The target is an Imm50 family immunity protein from *Aeromonas*, and the sequence shown may be only one domain of it.

Target sequence: MWFKNAIGNDKVKFMFDNELILSDMILVDFFIERQADLKLKFICRRLPAKIPKKWVVSNVRSFFLVVTFGDVFESEIIGRKYDFTCSPSIISAKDRSEIIINSGEFRLHCVSKFLTIESITACL

Starting binder, the first template: GIRDERRFVRYDPETGYLYVLFIRREYRPGEDPWFRYRSKTYRIRPSDDVDEAIERYRREYEAALQ

Backbone model:
């Protein structure tokens, strides 16, 4: 589970029964925030097998995932062409979290102390 | 162009460690535009001279960018 040590991972437990695969994602934006934070916003187009009942009733087909890598130890982001589709590789460990994205000519690598799941919200 | 920045990140009162972040942003405009953002955090010990440690880490950071 990539979110094992993430702050706010109970959102994944309660909404998706701890099933959230980082595939077929669109990186919508990233932000360098505060003193040493990297925030990323994704559209997830692959729904987990279990989803909230409200999402079923509303015929939800995709959702936003917003995460923050807090207290960045090091990072590199490089791009030439924007390819918004990606499958991020995330790990969360005690006091160390890491994300790697390689998609076309876009590359992102970040190592931080914290990973926070800020929000999971339906695309309507 | 190239833009460099240094930020104070935090101070840890239990150890006295001070953490600073170095950032380099690069952007090349034109027909094949290109950007690169790199950053790294360094630890300054309470026994260090802060200005000397910052200059040492600046050189280490710049060397690592090669």
């Amino acid at each position: 589970m990539w979110f094992k040590n993430a702050i706010g991972n109970d959102k994944v437990k309660f909404m998706f029964d701890n099933e959230l695969i980082l595939s077929d994602m669109i990186l919508v934006d990233f932000f360098i925030e505060r003193q040493a934070d990297l925030k990323l916003k994704f559209i997830c187009r692959r729904l987990p097998a279990k989803i909230p009942k409200k999402w079923v009733v509303s015929n939800v087909r995709s959702f936003f995932l917003v995460v923050t890598f807090g207290d960045v130890f090091e990072s590199e982001i490089i791009g030439r062409k924007y390819d918004f589709t990606c499958s991020p590789s995330i790990i969360s460990a005690k006091d160390r979290s890491e994300i790697i994205i390689n998609s076309g000519e876009f590359r992102l690598h970040c190592v931080s102390k914290f990973l926070t799941i800020e929000s999971i919200t339906a695309c309507l | 162009g190239i833009r460099d920045e240094r930020r104070f990140v935090r101070y840890d009162p239990e150890t006295g460690y001070l953490y600073v972040l170095f950032i380099r942003r690069e952007y090349r405009p034109g027909e094949d535009p290109w950007f690169r953002y790199r950053s790294k955090t360094y630890r300054i010990r309470p026994s260090d001279d802060v200005d000397e440690a910052i200059e040492r880490y600046r050189r280490e950071y710049e060397a690592a960018l090669q």

The structures are models, and every effect on binding is an estimate computed from them; none has been tested by experiment.

### Design 1: positions 25, 39, 40 and 41

This design has isoleucine in place of Arg25, asparagine in place of Ser39, histidine in place of Lys40 and isoleucine in place of Thr41. It comes out far behind in the prediction, and the template stays. In the template, the binder's third strand pairs backbone to backbone with target Ser75 and Phe73. The Ser39 side chain also bonds to Ser75, and that of Thr41 to the backbone of target Val72. The new model gives no reliable placement, so the new contacts cannot be read. Isoleucine has no hydroxyl to replace threonine's, which may contribute, but four substitutions arrive together.

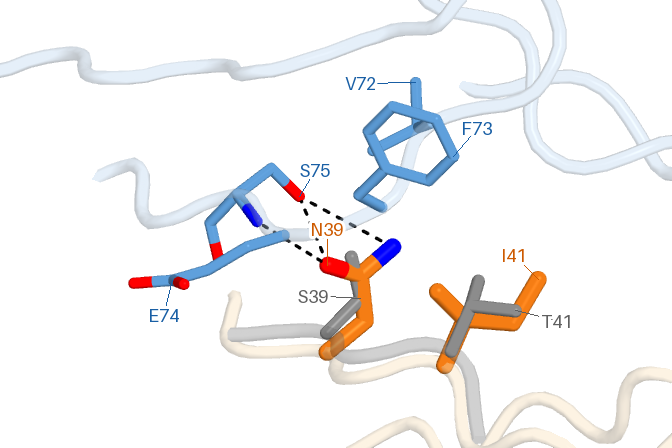
Asparagine in place of Ser39 and isoleucine in place of Thr41, near target Val72, Phe73, Glu74 and Ser75; the old side chains are gray, the new ones orange and the target's residues blue. In every panel, a dashed line is a polar contact in that particular model; a bond that most other predictions lack is treated as absent in the text.

### Design 2: positions 8, 32 and 39

Here histidine stands in place of Phe8, glutamate in place of Asp32 and asparagine in place of Ser39. Predicted binding is weaker, and the template is kept. Asn39 holds both of serine's hydrogen bonds to target Ser75, and His8 now rests against target Gln35. Glu32, in a loop, only grazes target Arg80, where Asp32 formed a salt bridge. Arg7 on the first strand loses its contacts with target Arg34 and Gln35. With gains and losses mixed, the contacts do not single out a cause.

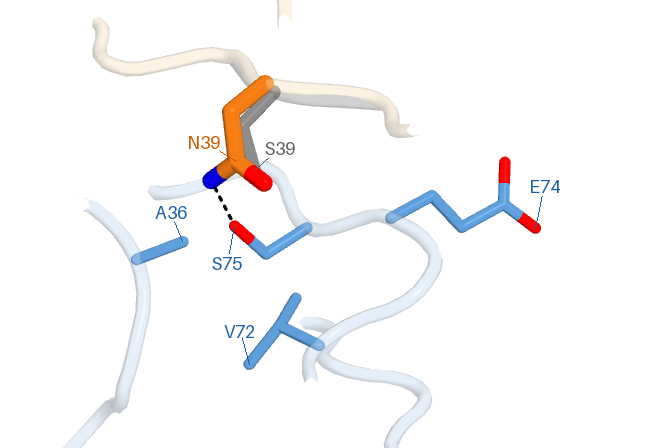
Asparagine in place of Ser39, with target Ala36, Val72, Glu74 and Ser75.

### Design 3: positions 17, 25 and 33

The substitutions are aspartate in place of Tyr17, methionine in place of Arg25 and alanine in place of Pro33. The modelled interface improves, and this design becomes the template. None of the three positions touches the target firmly before or after: Tyr17 lies clear of it, Arg25 only brushes target Ile32, and residue 33 stays at the margin near target Gly79 and Arg80. Elsewhere, Arg10 gains packing against target Asp71, while Arg7 and Val9 lose some contact. These shifts do not explain the gain.

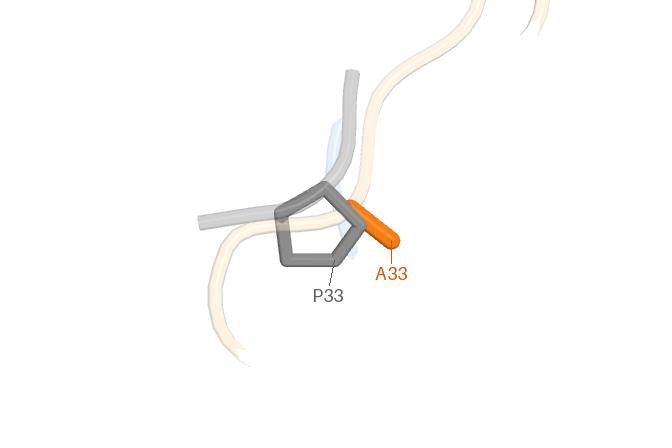
Alanine in place of Pro33, with no target residue close enough to be drawn.

### Design 4: positions 35, 36 and 37

Three neighbours on the third strand change: tyrosine in place of Phe35, histidine in place of Arg36 and leucine in place of Tyr37. The design is predicted to bind far worse, so the template stands. Phe35 had covered target Phe30, Ile77, Ile78 and Gly79, but Tyr35 only grazes Arg80. His36 now lies on Phe30 and Ile77, and Leu37 pairs with Gly79 instead of Ile77, so the binder sits differently. Tyrosine's hydroxyl may suit this greasy patch poorly, though the three effects cannot be separated.

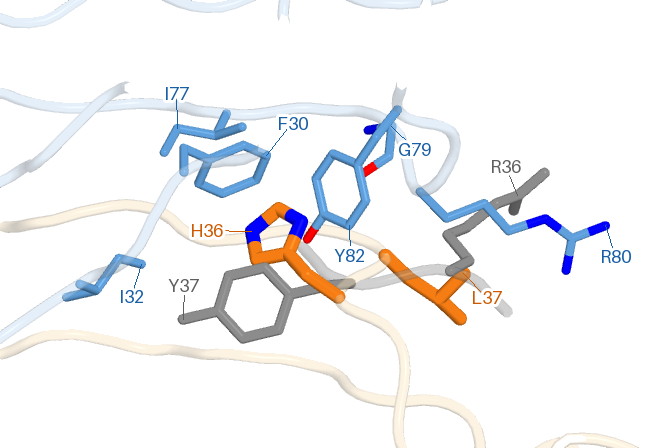
Histidine in place of Arg36 and leucine in place of Tyr37, with the old binder laid onto the new pose beside target Phe30, Ile32, Ile77 and Gly79.

### Design 5: positions 9, 33, 36 and 38

This design carries arginine in place of Val9, methionine in place of Ala33, serine in place of Arg36 and lysine in place of Arg38. It comes out behind in the prediction and is not carried forward. Arg36 had formed a salt bridge with target Glu76 and lain along Ile78; Ser36 merely touches Ile77 and Ile78. Lys38 picks up a salt bridge with Glu76, and Arg9 bonds to the backbone of Val72. Serine's small size probably leaves Ile78 less covered, but the other changes may matter too.

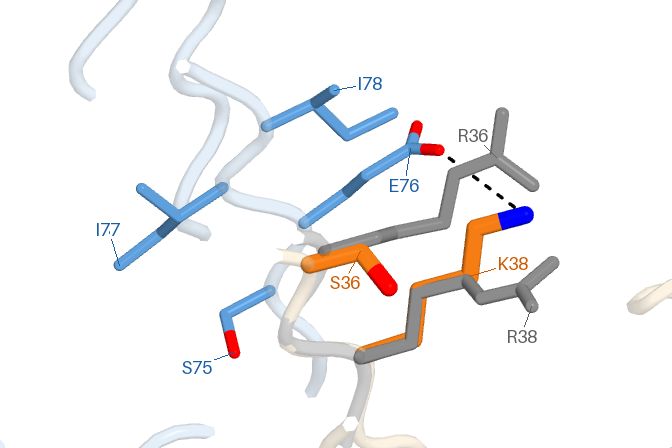
Serine in place of Arg36 and lysine in place of Arg38, near target Ser75, Glu76, Ile77 and Ile78.

### Design 6: positions 35, 38 and 39

Leucine takes the place of Phe35, glutamate that of Arg38 and phenylalanine that of Ser39. Predicted binding is much weaker, and the template is unchanged. The model does not settle on a dependable arrangement, so only the old contacts can guide the reading. Arg38 had lain against target Glu76, and glutamate there would probably meet like charge. The substitutions at 35 and 39 could be just as costly.

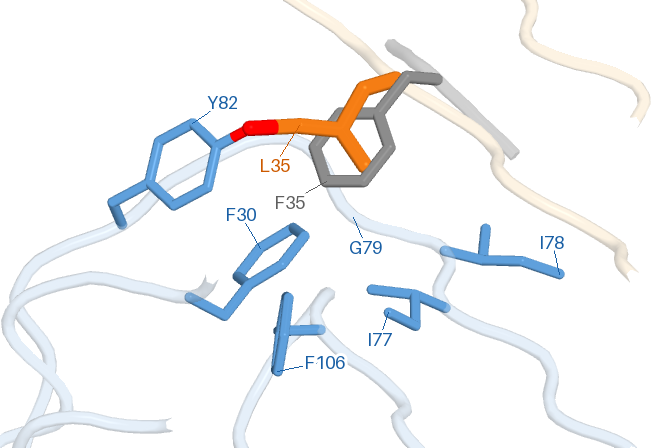
Leucine in place of Phe35, with target Phe30, Ile77, Ile78, Gly79, Tyr82 and Phe106.

### Design 7: positions 35 and 36

Valine stands in place of Phe35 and alanine in place of Arg36. The modelled interface deteriorates badly, and the template remains. Phe35 had covered the patch formed by target Phe30, Ile77, Ile78 and Gly79, while Arg36 paired with Glu76. No trustworthy placement emerges for the variant. Both new side chains are much smaller, so they probably cover less of the target, but the pair is tested only together.

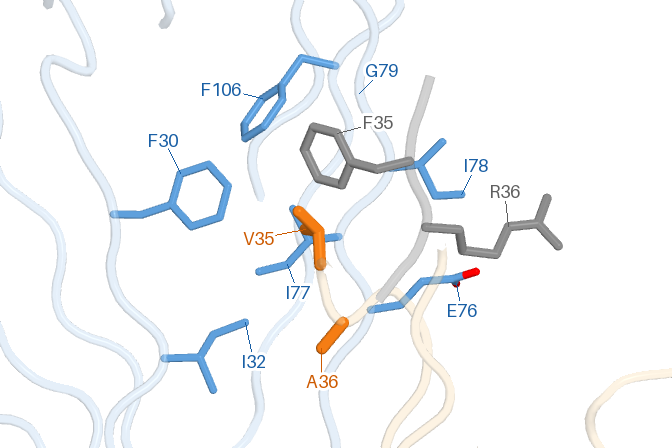
Valine in place of Phe35 and alanine in place of Arg36, laid onto the template's pose near target Phe30, Glu76, Ile77 and Ile78.

### Design 8: positions 32 and 36

Here glutamate replaces Asp32 and valine replaces Arg36. The design falls far behind in the prediction, leaving the template as it is. Asp32 had a salt bridge with target Arg80, and Arg36 had one with Glu76 as well as packing against Ile78. The model is too uncertain to show what follows. Valine has neither arginine's length nor its charge, a likely handicap opposite Glu76, although glutamate at 32 may share the blame.

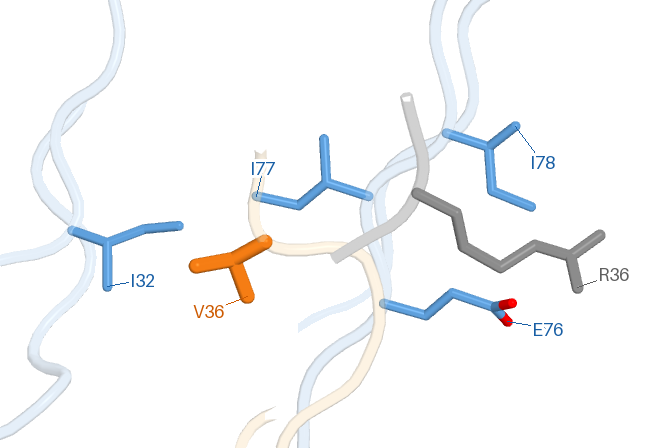
Valine in place of Arg36, laid onto the template's pose near target Ile32, Glu76, Ile77 and Ile78.

### Design 9: positions 7 and 37

The substitutions are tyrosine in place of Arg7 and alanine in place of Tyr37. Predicted binding is far weaker, and the template holds. Tyr37 had lain over target Ile32 and Ile77 while pairing with the backbone of Ile77; the Arg7 side chain had bonded to the backbone of Arg34. The variant has no reliable modelled placement. Alanine probably leaves the two isoleucines largely uncovered, but the change at Arg7 is not tested apart.

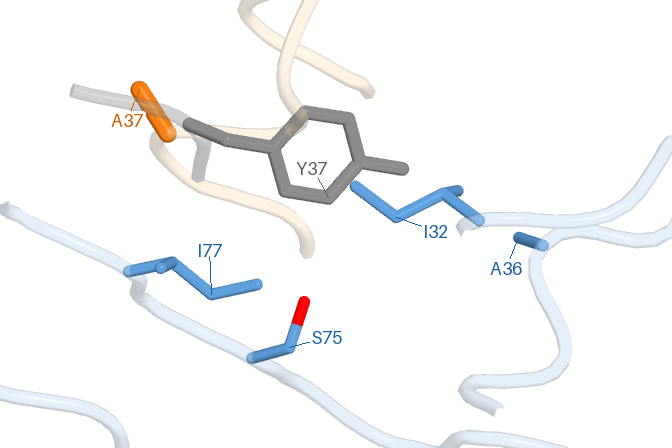
Alanine in place of Tyr37, laid onto the template's pose near target Ile32, Ala36, Ser75 and Ile77.

### Design 10: positions 7, 10, 35 and 38

This design has asparagine in place of Arg7, lysine in place of Arg10, tryptophan in place of Phe35 and histidine in place of Arg38. It is predicted to bind worse, so the template stays. Trp35 keeps target Phe30, Ile77 and Gly79, adds Tyr82 and Phe106, and gives up Ile78. Lys10 retains the salt bridge with Asp71 but not the packing, and His38 still lies against Glu76. Asn7 loses contact altogether, perhaps because it is shorter than arginine; how much that costs is unclear.

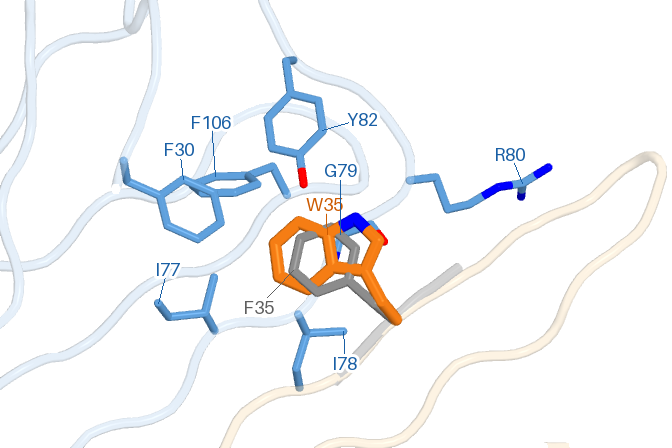
Tryptophan in place of Phe35, with target Phe30, Ile77, Ile78, Gly79, Tyr82 and Phe106.

### Design 11: positions 32 and 37

Tryptophan is placed at Asp32 and methionine at Tyr37. The design comes out behind in the prediction, and the template is retained. Met37 keeps all of tyrosine's listed contacts: target Ile32, Ile77 and the backbone pairing. Trp32 rests against target Arg80, trading a salt bridge for packing. That trade is the visible difference, but the contacts do not show whether it causes the loss.

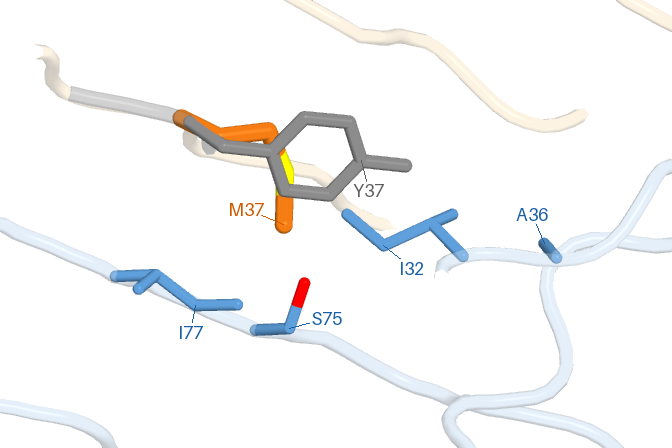
Methionine in place of Tyr37, with target Ile32, Ala36, Ser75 and Ile77.

### Design 12: positions 35, 36 and 40

The third strand takes leucine in place of Phe35, tyrosine in place of Arg36 and arginine in place of Lys40. Predicted binding is about level, and the template is not replaced. Leu35 keeps target Phe30, Ile77 and the backbone pairing with Gly79, but loses Ile78. Tyr36 gives up the salt bridge with Glu76 yet still covers Ile78. Arg40 adds a salt bridge with Glu74, and this extra charge pairing may offset the losses.

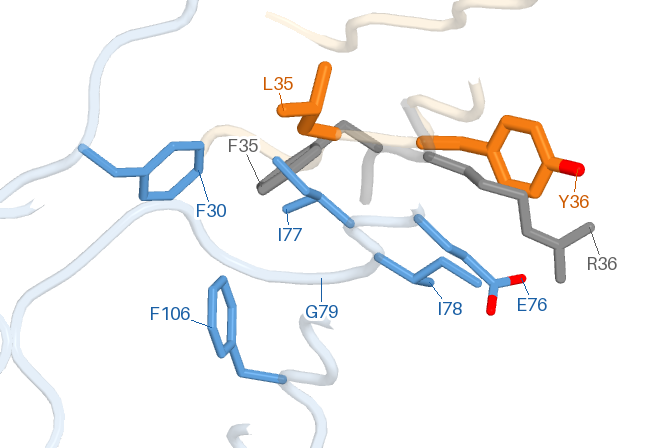
Leucine in place of Phe35 and tyrosine in place of Arg36, near target Phe30, Glu76, Ile77 and Ile78.

### Design 13: positions 32, 36, 37 and 39

Glutamate replaces Asp32, valine Arg36, arginine Tyr37 and threonine Ser39. The modelled interface is far poorer, and the template carries on. Tyr37 had rested on target Ile32 and Ile77, flanked by the Arg36 salt bridge and the Ser39 hydrogen bonds. No dependable placement is found for the variant. Arginine probably sets an unpaired charge against the two isoleucines, but four changes are entangled here.

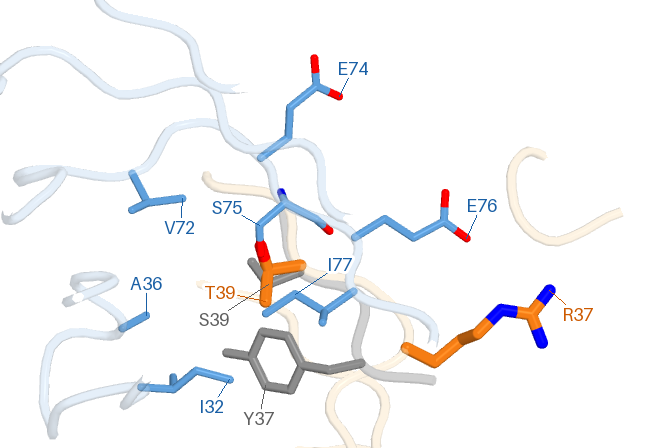
Threonine in place of Ser39 and arginine in place of Tyr37, laid onto the template's pose near target Ile32, Ser75, Glu76 and Ile77.

### Design 14: positions 8, 21, 32 and 64

The changes are isoleucine in place of Phe8, phenylalanine in place of Leu21, glycine in place of Asp32 and glutamate in place of Ala64. The design comes out ahead in the prediction and becomes the template. Positions 8 and 64 do not touch the target. Phe21, on the second strand, stays against target Ala36, while Gly32 gives up the salt bridge with Arg80. Nearby, Arg7 now reaches Arg34, Val9 reaches Ala36 and Ile23 reaches Ile32. The bulkier Phe21 may help support these contacts, though no variant isolates it.

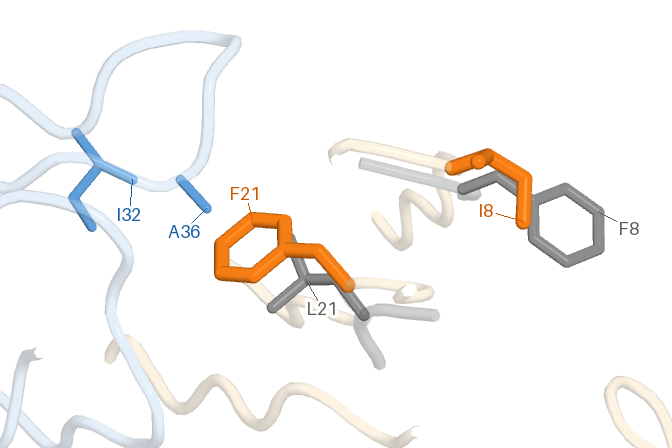
Phenylalanine in place of Leu21 and isoleucine in place of Phe8, with target Ile32 and Ala36.

### Design 15: positions 35 and 36

Glycine stands in place of Phe35 and glutamate in place of Arg36. Predicted binding is much weaker, so the template is kept. In the template, Phe35 also reaches target Arg80 and Phe106 beyond the patch around Ile77. Now both residues barely meet the target, near Arg80, and the binder takes up a different position. Glycine has no side chain to fill the patch, a probable part of the loss, alongside the reversed charge at 36.

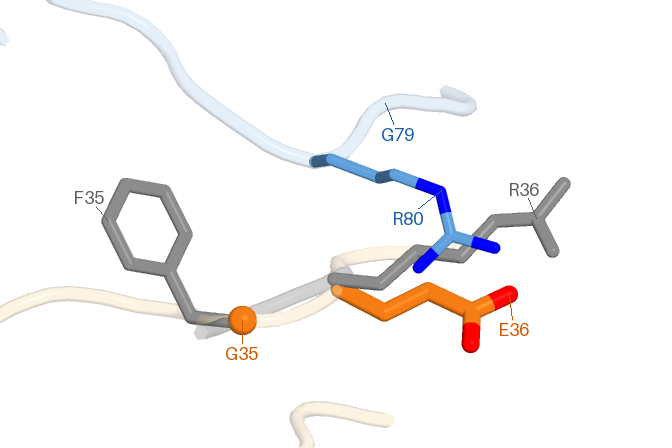
Glycine in place of Phe35 and glutamate in place of Arg36, with the old binder laid onto the new pose near target Gly79 and Arg80.

### Design 16: positions 35, 38, 40 and 41

This design combines leucine in place of Phe35, tyrosine in place of Arg38, alanine in place of Lys40 and valine in place of Thr41. It is predicted to bind far worse, and the template remains. No reliable placement is available. Leucine at 35 was tolerated in Design 12, in other company, so it need not be the cause. Valine lacks the hydroxyl of Thr41, whose side chain bonds to the backbone of target Val72; that loss may contribute.

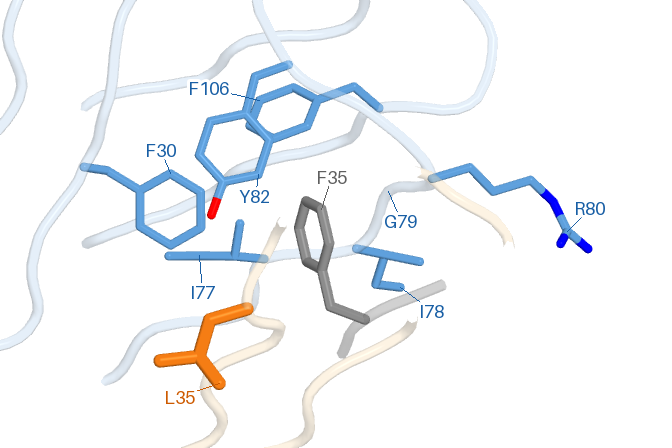
Leucine in place of Phe35, laid onto the template's pose near target Phe30, Ile77, Ile78, Gly79 and Phe106.

### Design 17: positions 21, 33, 51 and 61

Leucine returns in place of Phe21, with proline in place of Ala33, glutamate in place of Asp51 and phenylalanine in place of Tyr61. The modelled interface deteriorates, and the template stays. Positions 51 and 61 lie away from the target. Leu21 still touches target Ala36, and Pro33 rests on Arg80. Arg38 gains a salt bridge with Glu76, but Arg7, Val9 and Ile23 lose their contacts with Arg34, Ala36 and Ile32. The smaller Leu21 may support that edge less well, though other changes accompany it.

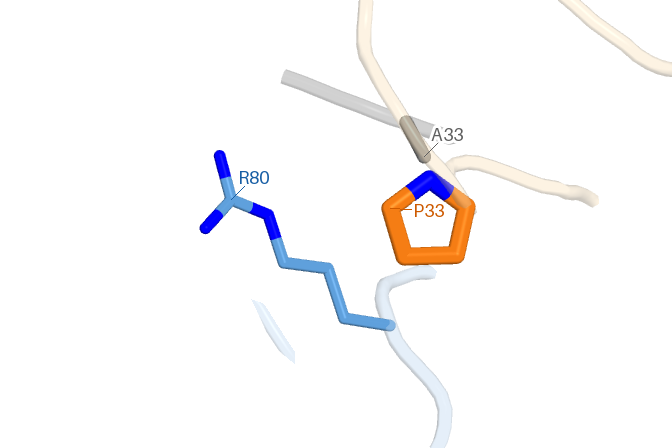
Proline in place of Ala33, with target Arg80.

### Design 18: positions 8 and 25

Leucine is put in place of Ile8 and arginine in place of Met25. Predicted binding is stronger, and this design becomes the template. Leu8, like Ile8, stays clear of the target. Arg25, the residue the starting binder had, lightly touches target Ile32, where Met25 had no steady contact. So small a change at the interface does not account for the gain, and the two substitutions are not separated.

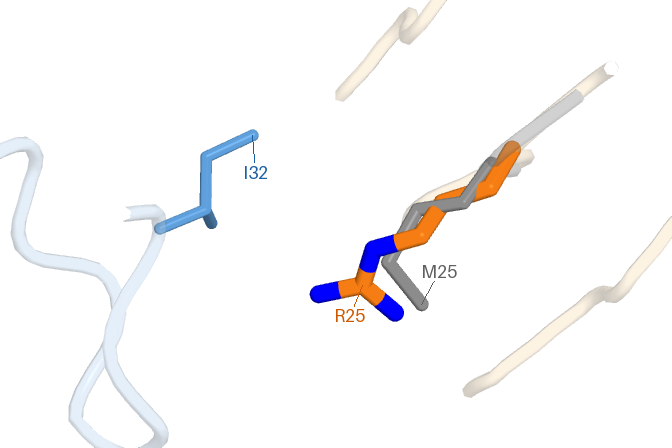
Arginine in place of Met25, with target Ile32.

### The best design

Design 18 is the best overall and comes out far ahead of the starting binder in the prediction. It differs from it at positions 8, 17, 21, 32, 33 and 64.

Best binder: GIRDERRLVRYDPETGDLYVFFIRREYRPGEGAWFRYRSKTYRIRPSDDVDEAIERYRREYEAELQ

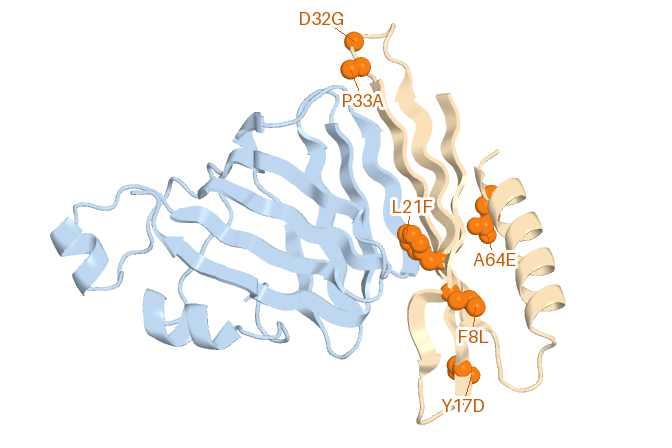
The whole complex, with the target in pale blue, the binder in pale orange and the side chains that differ from the start as orange spheres.

### What this target wants from a binder

The predictions favor a third binder strand that pairs with the target strand from Phe73 to Gly79. At position 35 they favor phenylalanine, large and hydrophobic, over target Phe30, Ile77, Ile78 and Phe106. Leucine holds level once, but every design with tyrosine, valine or glycine there falls far behind. Position 36 suits arginine, which pairs with Glu76 and covers Ile78. Tyrosine is tolerated in one combination, while small side chains and glutamate appear only in weaker designs.

Tyrosine fits position 37, against Ile32 and Ile77; alanine and arginine are best avoided. Position 38, beside Glu76, favors arginine, and a negative charge looks risky. Serine at 39 and threonine at 41 offer small, hydrogen-bonding side chains, and no substitution at either improves the prediction. At the edge, arginine at 7 and 10 is worth keeping, the latter opposite Asp71, while hydrophobic residues at 9, 21 and 23 suit Ala36 and Ile32.

The salt bridge from Asp32 to Arg80 seems dispensable, since a better design lacks it. Some gains come with changes that hardly touch the target, so contacts alone do not tell the whole story. Most substitutions were tried in company, and these preferences are best held as tendencies.